Mutating a minibinder against a VRR-NUC domain-containing protein

The target was a VRR-NUC domain-containing protein from Cytophagales.

Target sequence: MNQYLQELIRLDLEAKRLKCPNVPAFAIKPTKYSDKTANDLTRAIIRCIELYGGYAVRVQTQGQFNEKLGRWTKGTTKTGTADIHGIYNGQHLSIEVKIGRDRQSEAQRRTADQVSRSGGLYFIAKDFESFWQWFHAIDANSPTNTAFQHQPVTQKERRPE

Starting binder sequence: QRRERRLERVFRRILEFARRRGSLSPVFFRFVVYQMLALLGVSRRNRRIRRAFRRSYRRIRRRGGNVSYEEFERELRRVFRVVRRELRQ

Structure prediction before any mutation:
């Protein structure tokens, strides 16, 4: 298990213990996290955002088979919508999860541009480490945390100041 | 009074958690401050608290990496005192 997922598990466990001060620490069990599947990575990203005071939800972008209708139903109505939408320090986040995929679709590229022009941040997460590095760079690279400034999405190593 | 006692308990547990860690990073400092605020229902947008946090965070970052437990505790206490003040108002 990589060190970033181990850190998430430790931080989540401590958050649970802080929330329940009258429960003995040994009685509060850790939640397991992984980045081996798109679902697992999505769960880890959402929890990480929440642990740092943000808000995040999974958006259903895939259709589901409806057994009563005998056919597929559409997930989301807007093409190119990112898998995760959130707010962190007043900033909109759109995060696409791409385990083992090399390319952003044209629709996703258009959405990324639209989000960025609107003052949001767009990120493609291929693993938890890359998300962790990007997420923690947000405060270090944002001089005023303004919603109207366009900032290119990069996967830079975060530098402490 | 109830919130102040809760604040003290939260602060003590954060310090215990920090004491057991092998590394105390600016990222971890951000985590513990946000946990404290969330548990107390205190806005992260409160101007005095934001200012105190940014000053302490900047001092920790200047160390170029991890800080000692003593430095971490000192900076966390500075933020803690501002939070306590804001709770009384």
């Amino acid at each position: 298990m990589n060190q970033y997922l181990q850190e998430l598990i430790r931080l989540d466990l401590e958050a649970k213990r802080l929330k329940c001060p009258n429960v003995p620490a040994f009685a509060i069990k850790p939640t397991k996290y992984s980045d081996k599947t798109a679902n697992d990575l999505t769960r880890a990203i959402i929890r990480c955002i929440e642990l740092y005071g943000g808000y995040a939800v999974r958006v259903q972008t895939q259709g589901q088979f409806n057994e009563k209708l005998g056919r597929w139903t559409k997930g989301t109505t807007k093409t190119g919508t990112a898998d995760i939408h959130g707010i962190y320090n007043g900033q909109h986040l759109s995060i696409e999860v791409k385990i083992g995929r090399d390319r952003q679709s044209e629709a996703q590229r258009r959405t990324a541009d639209q989000v960025s022009r609107s003052g949001g941040l767009y990120f493609i997460a291929k693993d938890f480490e890359s998300f962790w590095q990007w997420f923690h760079a947000i405060d270090a690279n944002s001089p005023t945390n303004t919603a109207f400034q366009h900032q290119p999405v990069t996967q830079k190593e975060r530098r402490p100041e | 009074q109830r919130r102040e006692r809760r604040l003290e308990r939260v602060f003590r547990r954060i310090l215990e958690f920090a004491r057991r860690r092998g590394s105390l990073s600016p990222v971890f400092f951000r985590f513990v401050v946000y946990q404290m605020l969330a548990l107390l229902g205190v806005s992260r947008r409160n101007r005095r608290i934001r200012r105190a946090f940014r000053r302490s965070y900047r001092r920790i970052r200047r160390r170029g990496g991890n800080v000692s437990y003593e430095e971490f505790e000192r900076e966390l206490r500075r933020v803690f005192r501002v939070v306590r003040r804001e709770l009384r108002q």

All structures and binding effects described here came from computation, and none was measured.

Step 1. The R45L form was predicted to perform worse against the target than the starting design, which remained the incumbent. Binder position 45 lay in a loop, where neither arginine nor leucine kept a steady hold on the target. The pose shifted and binder R30 gained a hydrogen bond to target Y88, but the contacts did not explain the decline.

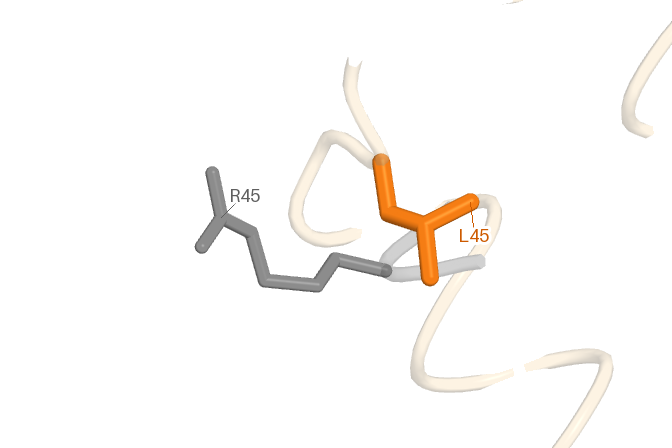
R45L, with the old side chain in gray and the new one in orange; target residues, blue in the close-ups, are too distant to be drawn here. Each close-up shows one of several predicted models, with close polar atoms joined by dashes; the text follows the consensus of the predictions, so the two can differ.

Step 2. Under R30Q, the modelled interface became far weaker. From binder helix 2, arginine had rested against target Y52, hydrogen-bonded to H136 and formed a salt bridge with D139. Glutamine managed only a hydrogen bond to the backbone of target Y52. Being shorter and neutral, it probably could not replace a long cation beside that aspartate, and R30 stayed.

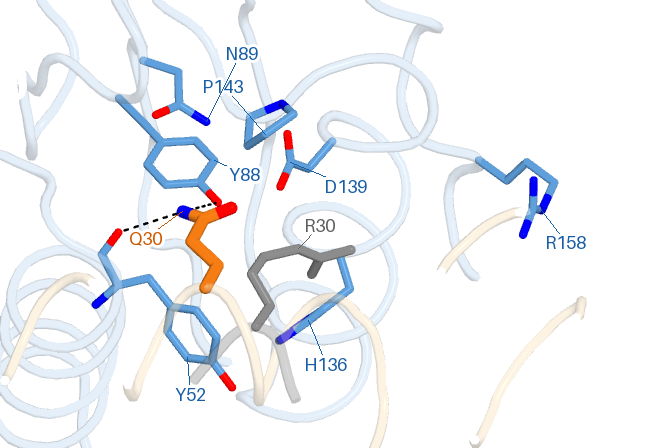
R30Q, with target residues including Y52, H136 and D139.

Step 3. I14E was likely, by prediction, to be very detrimental to binding, and was dropped. Isoleucine in binder helix 1 had lain against target L18, whereas the glutamate variant could not be placed on the target with any confidence. A plausible reason was the cost of stripping water from a carboxylate beside a leucine, which offers no polar partner.

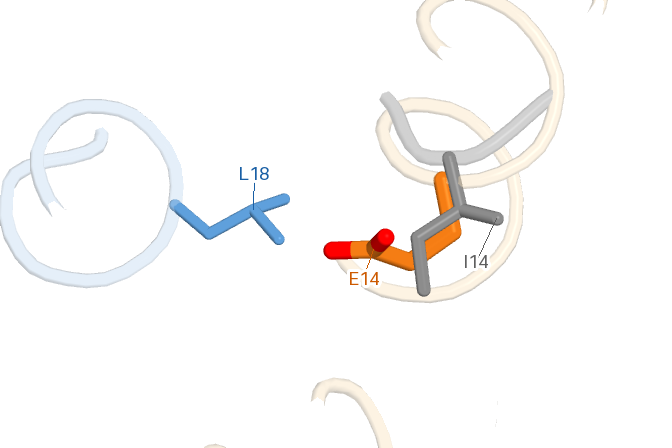
I14E laid onto the earlier design's pose, beside target L18.

Step 4. The R21Q form performed far worse than the incumbent in the predictions and was discarded. This binder loop arginine had made a salt bridge with target E7, despite the nearby positive charge of target R10. Glutamine hydrogen-bonded to R10 instead, the pose moved, and binder Q35 came away from target A15. New links from binder R20 to target E14 and binder R30 to target Y88 apparently did not make up for those losses.

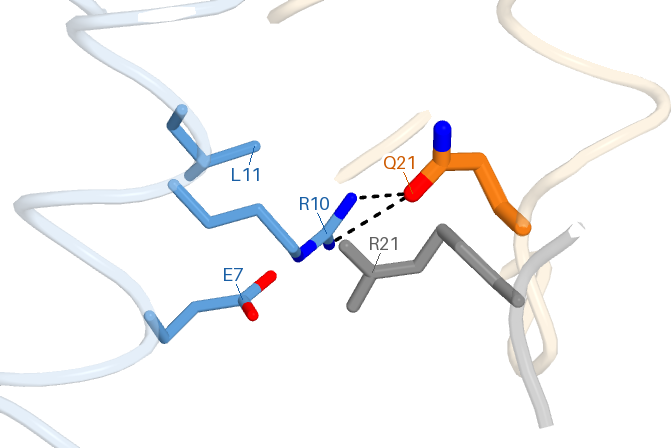
R21Q, with target E7, R10 and L11.

Step 5. With R47P, the computed interface became stronger, and this variant became the incumbent. Neither residue at this site in binder helix 3 made lasting contact with the target, although binder R61 now settled against target A140. Proline restricts the backbone and may have adjusted how the helix sat, so any benefit was presumably indirect.

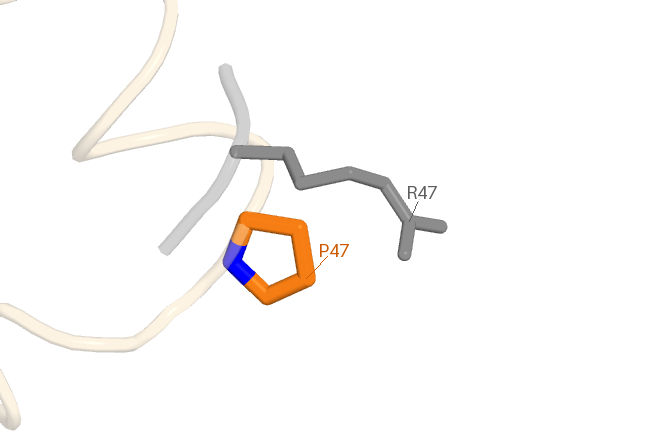
R47P, with no target residue near enough to draw.

Step 6. F28I was predicted to be beneficial for binding and was carried forward alongside R47P. Phenylalanine in binder helix 2 had leaned on target L11, while isoleucine only grazed E7 and L11. Binder F31 gained contact with target E14, and binder V27 lost its packing against target Y52. With less direct contact at position 28, the gain had no obvious explanation, though the neighbours may have fitted better.

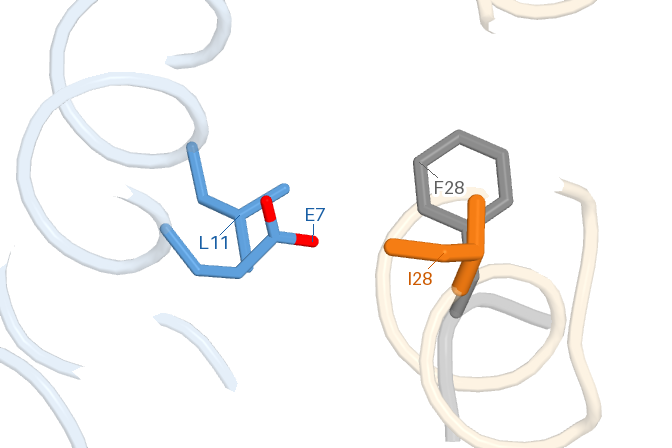
F28I, with target E7 and L11.

Step 7. The R30F form was expected to bind far worse than the incumbent and was rejected. Binder R30 had lain against target Y52, H136 and D139, with hydrogen bonds to Y88 and H136 and the salt bridge to D139. Phenylalanine met target Y52 and Y88 but could supply none of that polar chemistry. Binder V27 also traded its hydrogen bond to target Y52 and contact with W132 for packing on Y52, and binder R13 left target L18. As with glutamine, the missing charge seemed the likeliest cause.

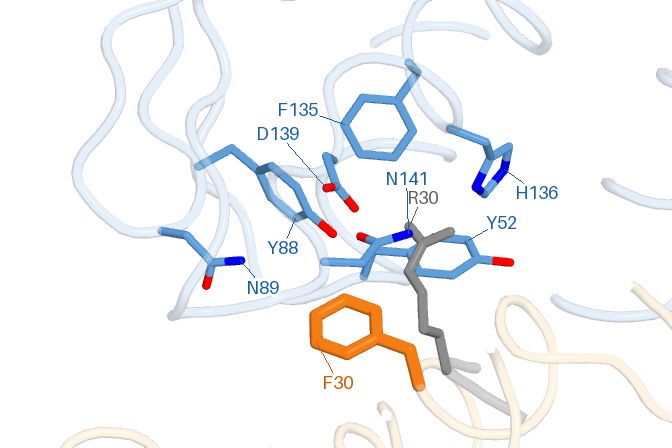
R30F, with target residues including Y52, Y88, H136 and D139.

Step 8. Under I14L, the predicted interface became neither stronger nor weaker, so the incumbent kept I14. Leucine covered target L18 as isoleucine had, suggesting that the exact branching of this nonpolar side chain mattered little. Elsewhere, binder R50 picked up a hydrogen bond to the backbone of target N145, while binder R13 lost contact with target L18.

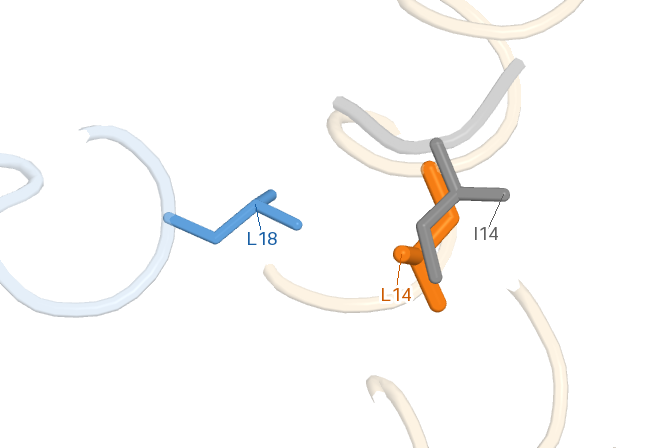
I14L, beside target L18.

Step 9. R44E was computed to be detrimental to binding and was not kept. From a binder loop, arginine had hydrogen-bonded to target N89 and the backbone of Y52. Glutamate merely brushed target Y52 and G53, and the backbone hydrogen bond from binder V27 to target Y52 disappeared too. A carboxylate cannot donate hydrogen bonds as arginine does, which probably accounted for the setback.

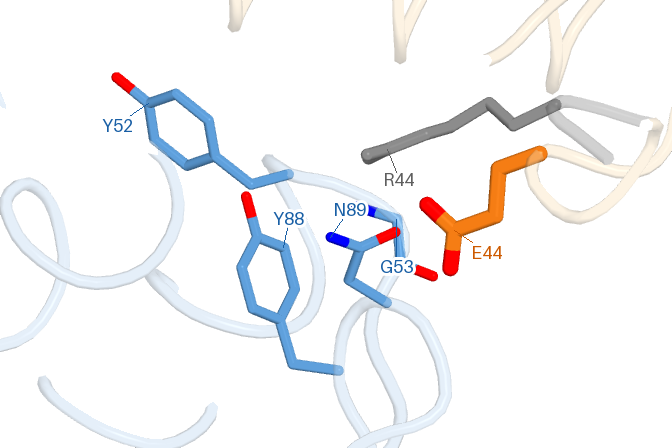
R44E, with target Y52, G53, Y88 and N89.

Step 10. The R30K form performed on a par with the incumbent in the modelling, and R30 stayed. Lysine preserved the packing against target Y52, H136 and D139, the hydrogen bond to H136 and the salt bridge with D139, missing only the bond to Y88. Set beside glutamine and phenylalanine, this suggested that the site needed a long, positively charged side chain and that either kind would serve.

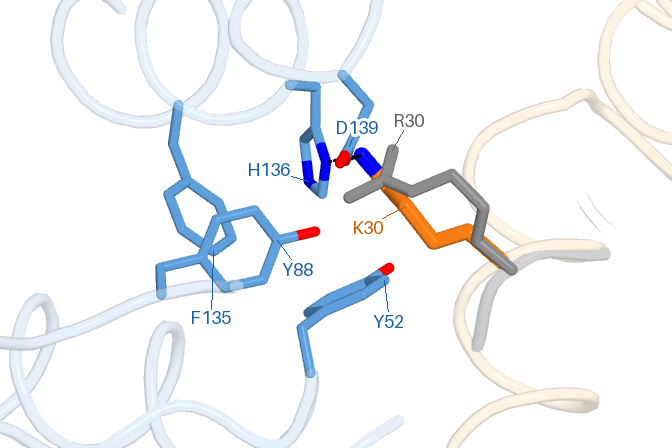
R30K, with target Y52, Y88, F135, H136 and D139.

Step 11. I14V left the modelled interface about as strong as before, and the incumbent stood. Although smaller, valine still reached target L18. Binder R13 added a hydrogen bond to that leucine's backbone, and binder R44 came against target Y88, with no clear net benefit. Since isoleucine, leucine and valine all served and glutamate did not, hydrophobic character appeared to be the requirement.

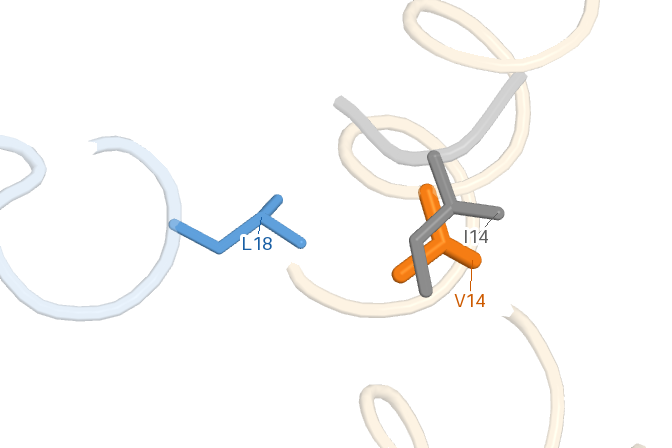
I14V, beside target L18.

Step 12. V27G was expected to harm binding and was set aside. Valine in binder helix 2 had nestled against target W132 and H136 while its backbone hydrogen-bonded to Y52. Glycine made only glancing contact with target Y52 and H136. Removing the side chain probably left the aromatic patch uncovered, and glycine's flexibility may also have loosened the helix.

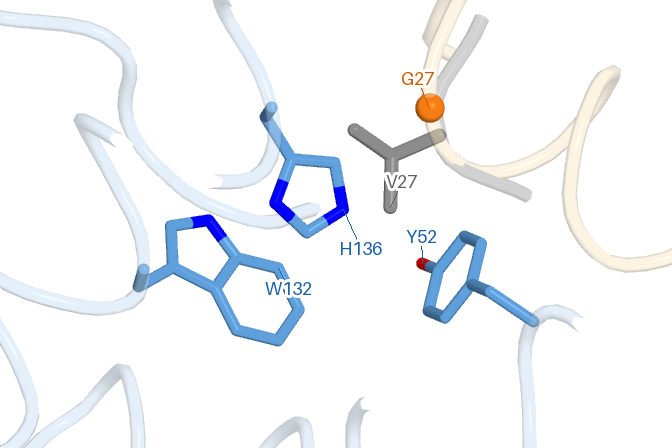
V27G, with target Y52, W132 and H136.

Step 13. The R44D form was predicted to perform worse than the incumbent, so R44 remained. Aspartate had no persistent contact with the target, giving up arginine's hydrogen bonds to target N89 and the Y52 backbone. Binder V27 now packed against target Y52 but no longer hydrogen-bonded to it. Both acids therefore pointed toward a need for a long hydrogen-bond donor here.

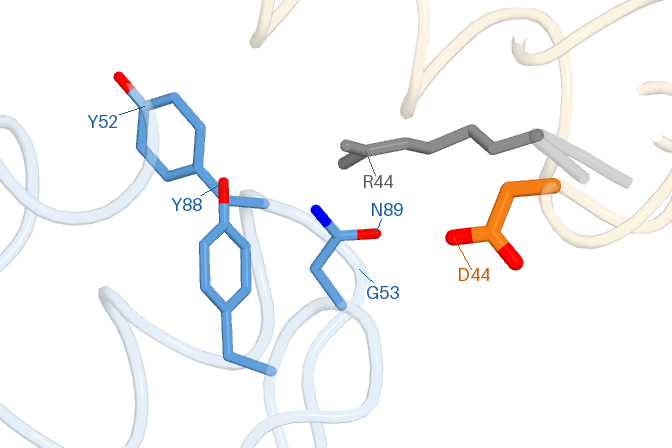
R44D, with target Y52, G53, Y88 and N89.

Step 14. Under R21F, the computed interface became far weaker, and the mutation was dropped. The ring lay against target R10, L11 and E14, but the salt bridge to E7 was gone and the pose changed. Binder F17 gained contact with target L18, as did binder R44 with target Y88, while binder R13, F31 and Q35 lost their packing on target L18, E14 and A15, respectively. Neither a polar nor an aromatic neutral residue had replaced arginine, which implicated its charge.

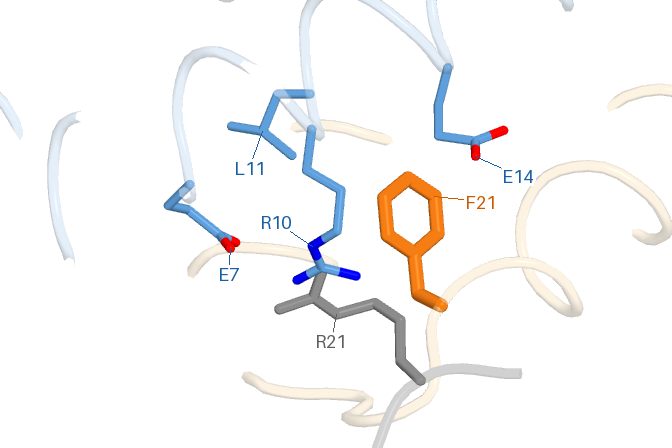
R21F, with target E7, R10, L11 and E14.

Step 15. R54M was predicted to be neutral for binding and was not adopted. Arginine in binder helix 3 had only skimmed target T144, and methionine found no stable partner on the target. The position seemed too peripheral for its charge to matter much.

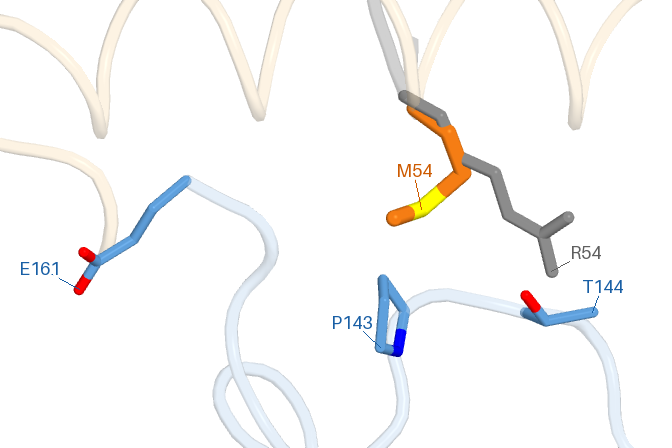
R54M, with target P143, T144 and E161.

Step 16. The Q35K form fared far worse than the incumbent in the predictions, and Q35 was retained. Glutamine in binder helix 2 had fitted against target A15 and L18 and hydrogen-bonded to the backbone of L51. Lysine kept that bond but shifted its packing to L51. Binder F31 also lost target E14, and binder R44 lost its bond to the target Y52 backbone. A full charge was probably poorly tolerated among these nonpolar side chains.

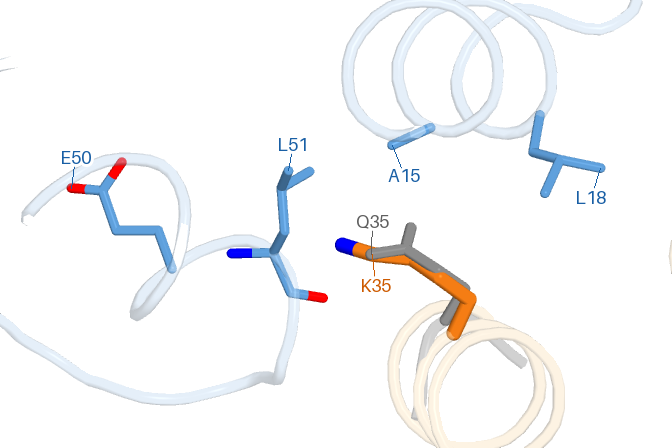
Q35K, with target A15, L18, E50 and L51.

Step 17. With R13A, the modelled interface was neither stronger nor weaker, and the incumbent was unchanged. Arginine in binder helix 1 had stretched over target L18 and P21 and hydrogen-bonded to the P21 backbone, whereas alanine scarcely reached target E14 and L18. Those arginine contacts apparently contributed little, perhaps because holding a flexible side chain still carries its own cost.

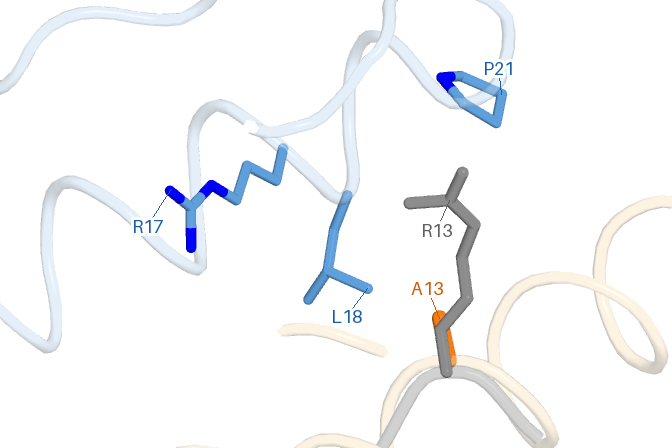
R13A, with target R17, L18 and P21.

Step 18. I28Y was predicted to benefit binding, and the variant became the incumbent. Where isoleucine had hardly met the target, tyrosine lay against target L11 and E14 and hydrogen-bonded to E14. Binder F17 spread onto target R17 and L18, and binder R21 added a salt bridge with target E14. In exchange, binder R30 lost its hydrogen bonds to target Y88 and H136, and binder Q35 lost contact with target L18. Since phenylalanine had fared worse than isoleucine here, the hydroxyl was a likelier source of the gain than the ring alone.

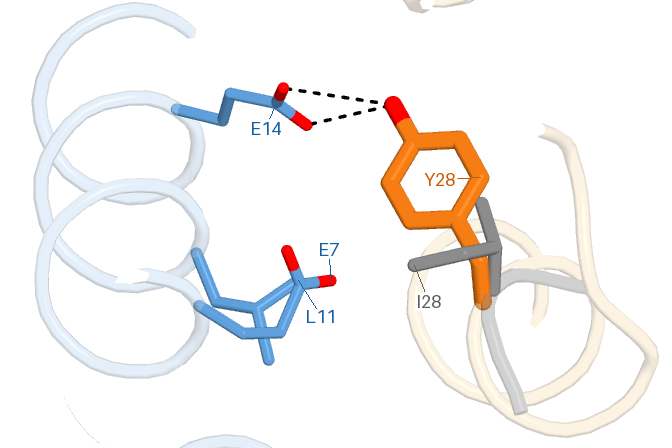
I28Y, with target E7, L11 and E14.

The best design overall was the one from step 18, which carried R47P and, by way of isoleucine, F28Y. It was predicted to bind far better than the starting design, and its interface was modelled with confidence.

Final binder sequence: QRRERRLERVFRRILEFARRRGSLSPVYFRFVVYQMLALLGVSRRNPRIRRAFRRSYRRIRRRGGNVSYEEFERELRRVFRVVRRELRQ

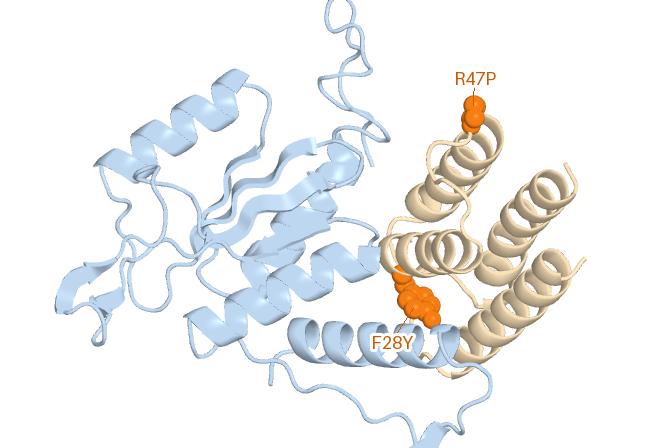
The whole final complex, with the target in pale blue, the binder in pale orange and the side chains that differ from the start as orange spheres.

The predictions favored a binder that combined nonpolar packing with well-placed positive charges. Binder I14, F17 and L39 gathered around target L18, with any of isoleucine, leucine or valine serving at position 14. Binder F31 and Y34 covered target Y52, and V27 supplied a side chain for target W132 and H136. The roles of binder F17, F31, Y34 and L39 rested on modelled contacts alone, since none was mutated.

Among the binder's polar positions, the predictions favored arginine at 21 for target E7 and E14, arginine or lysine at 30 for target D139, and arginine at 44 for target N89 and the nearby backbone. They also favored tyrosine at 28 to pack on target L11 while bonding to E14, and neutral glutamine at 35 beside target A15 and L51. Proline at 47 helped without steady target contact, while binder positions 13 and 54 tolerated losing arginine. The changes to avoid were neutral replacements at 21 or 30, acids at 14 or 44, lysine at 35, glycine at 27 and, for unclear reasons, leucine at 45.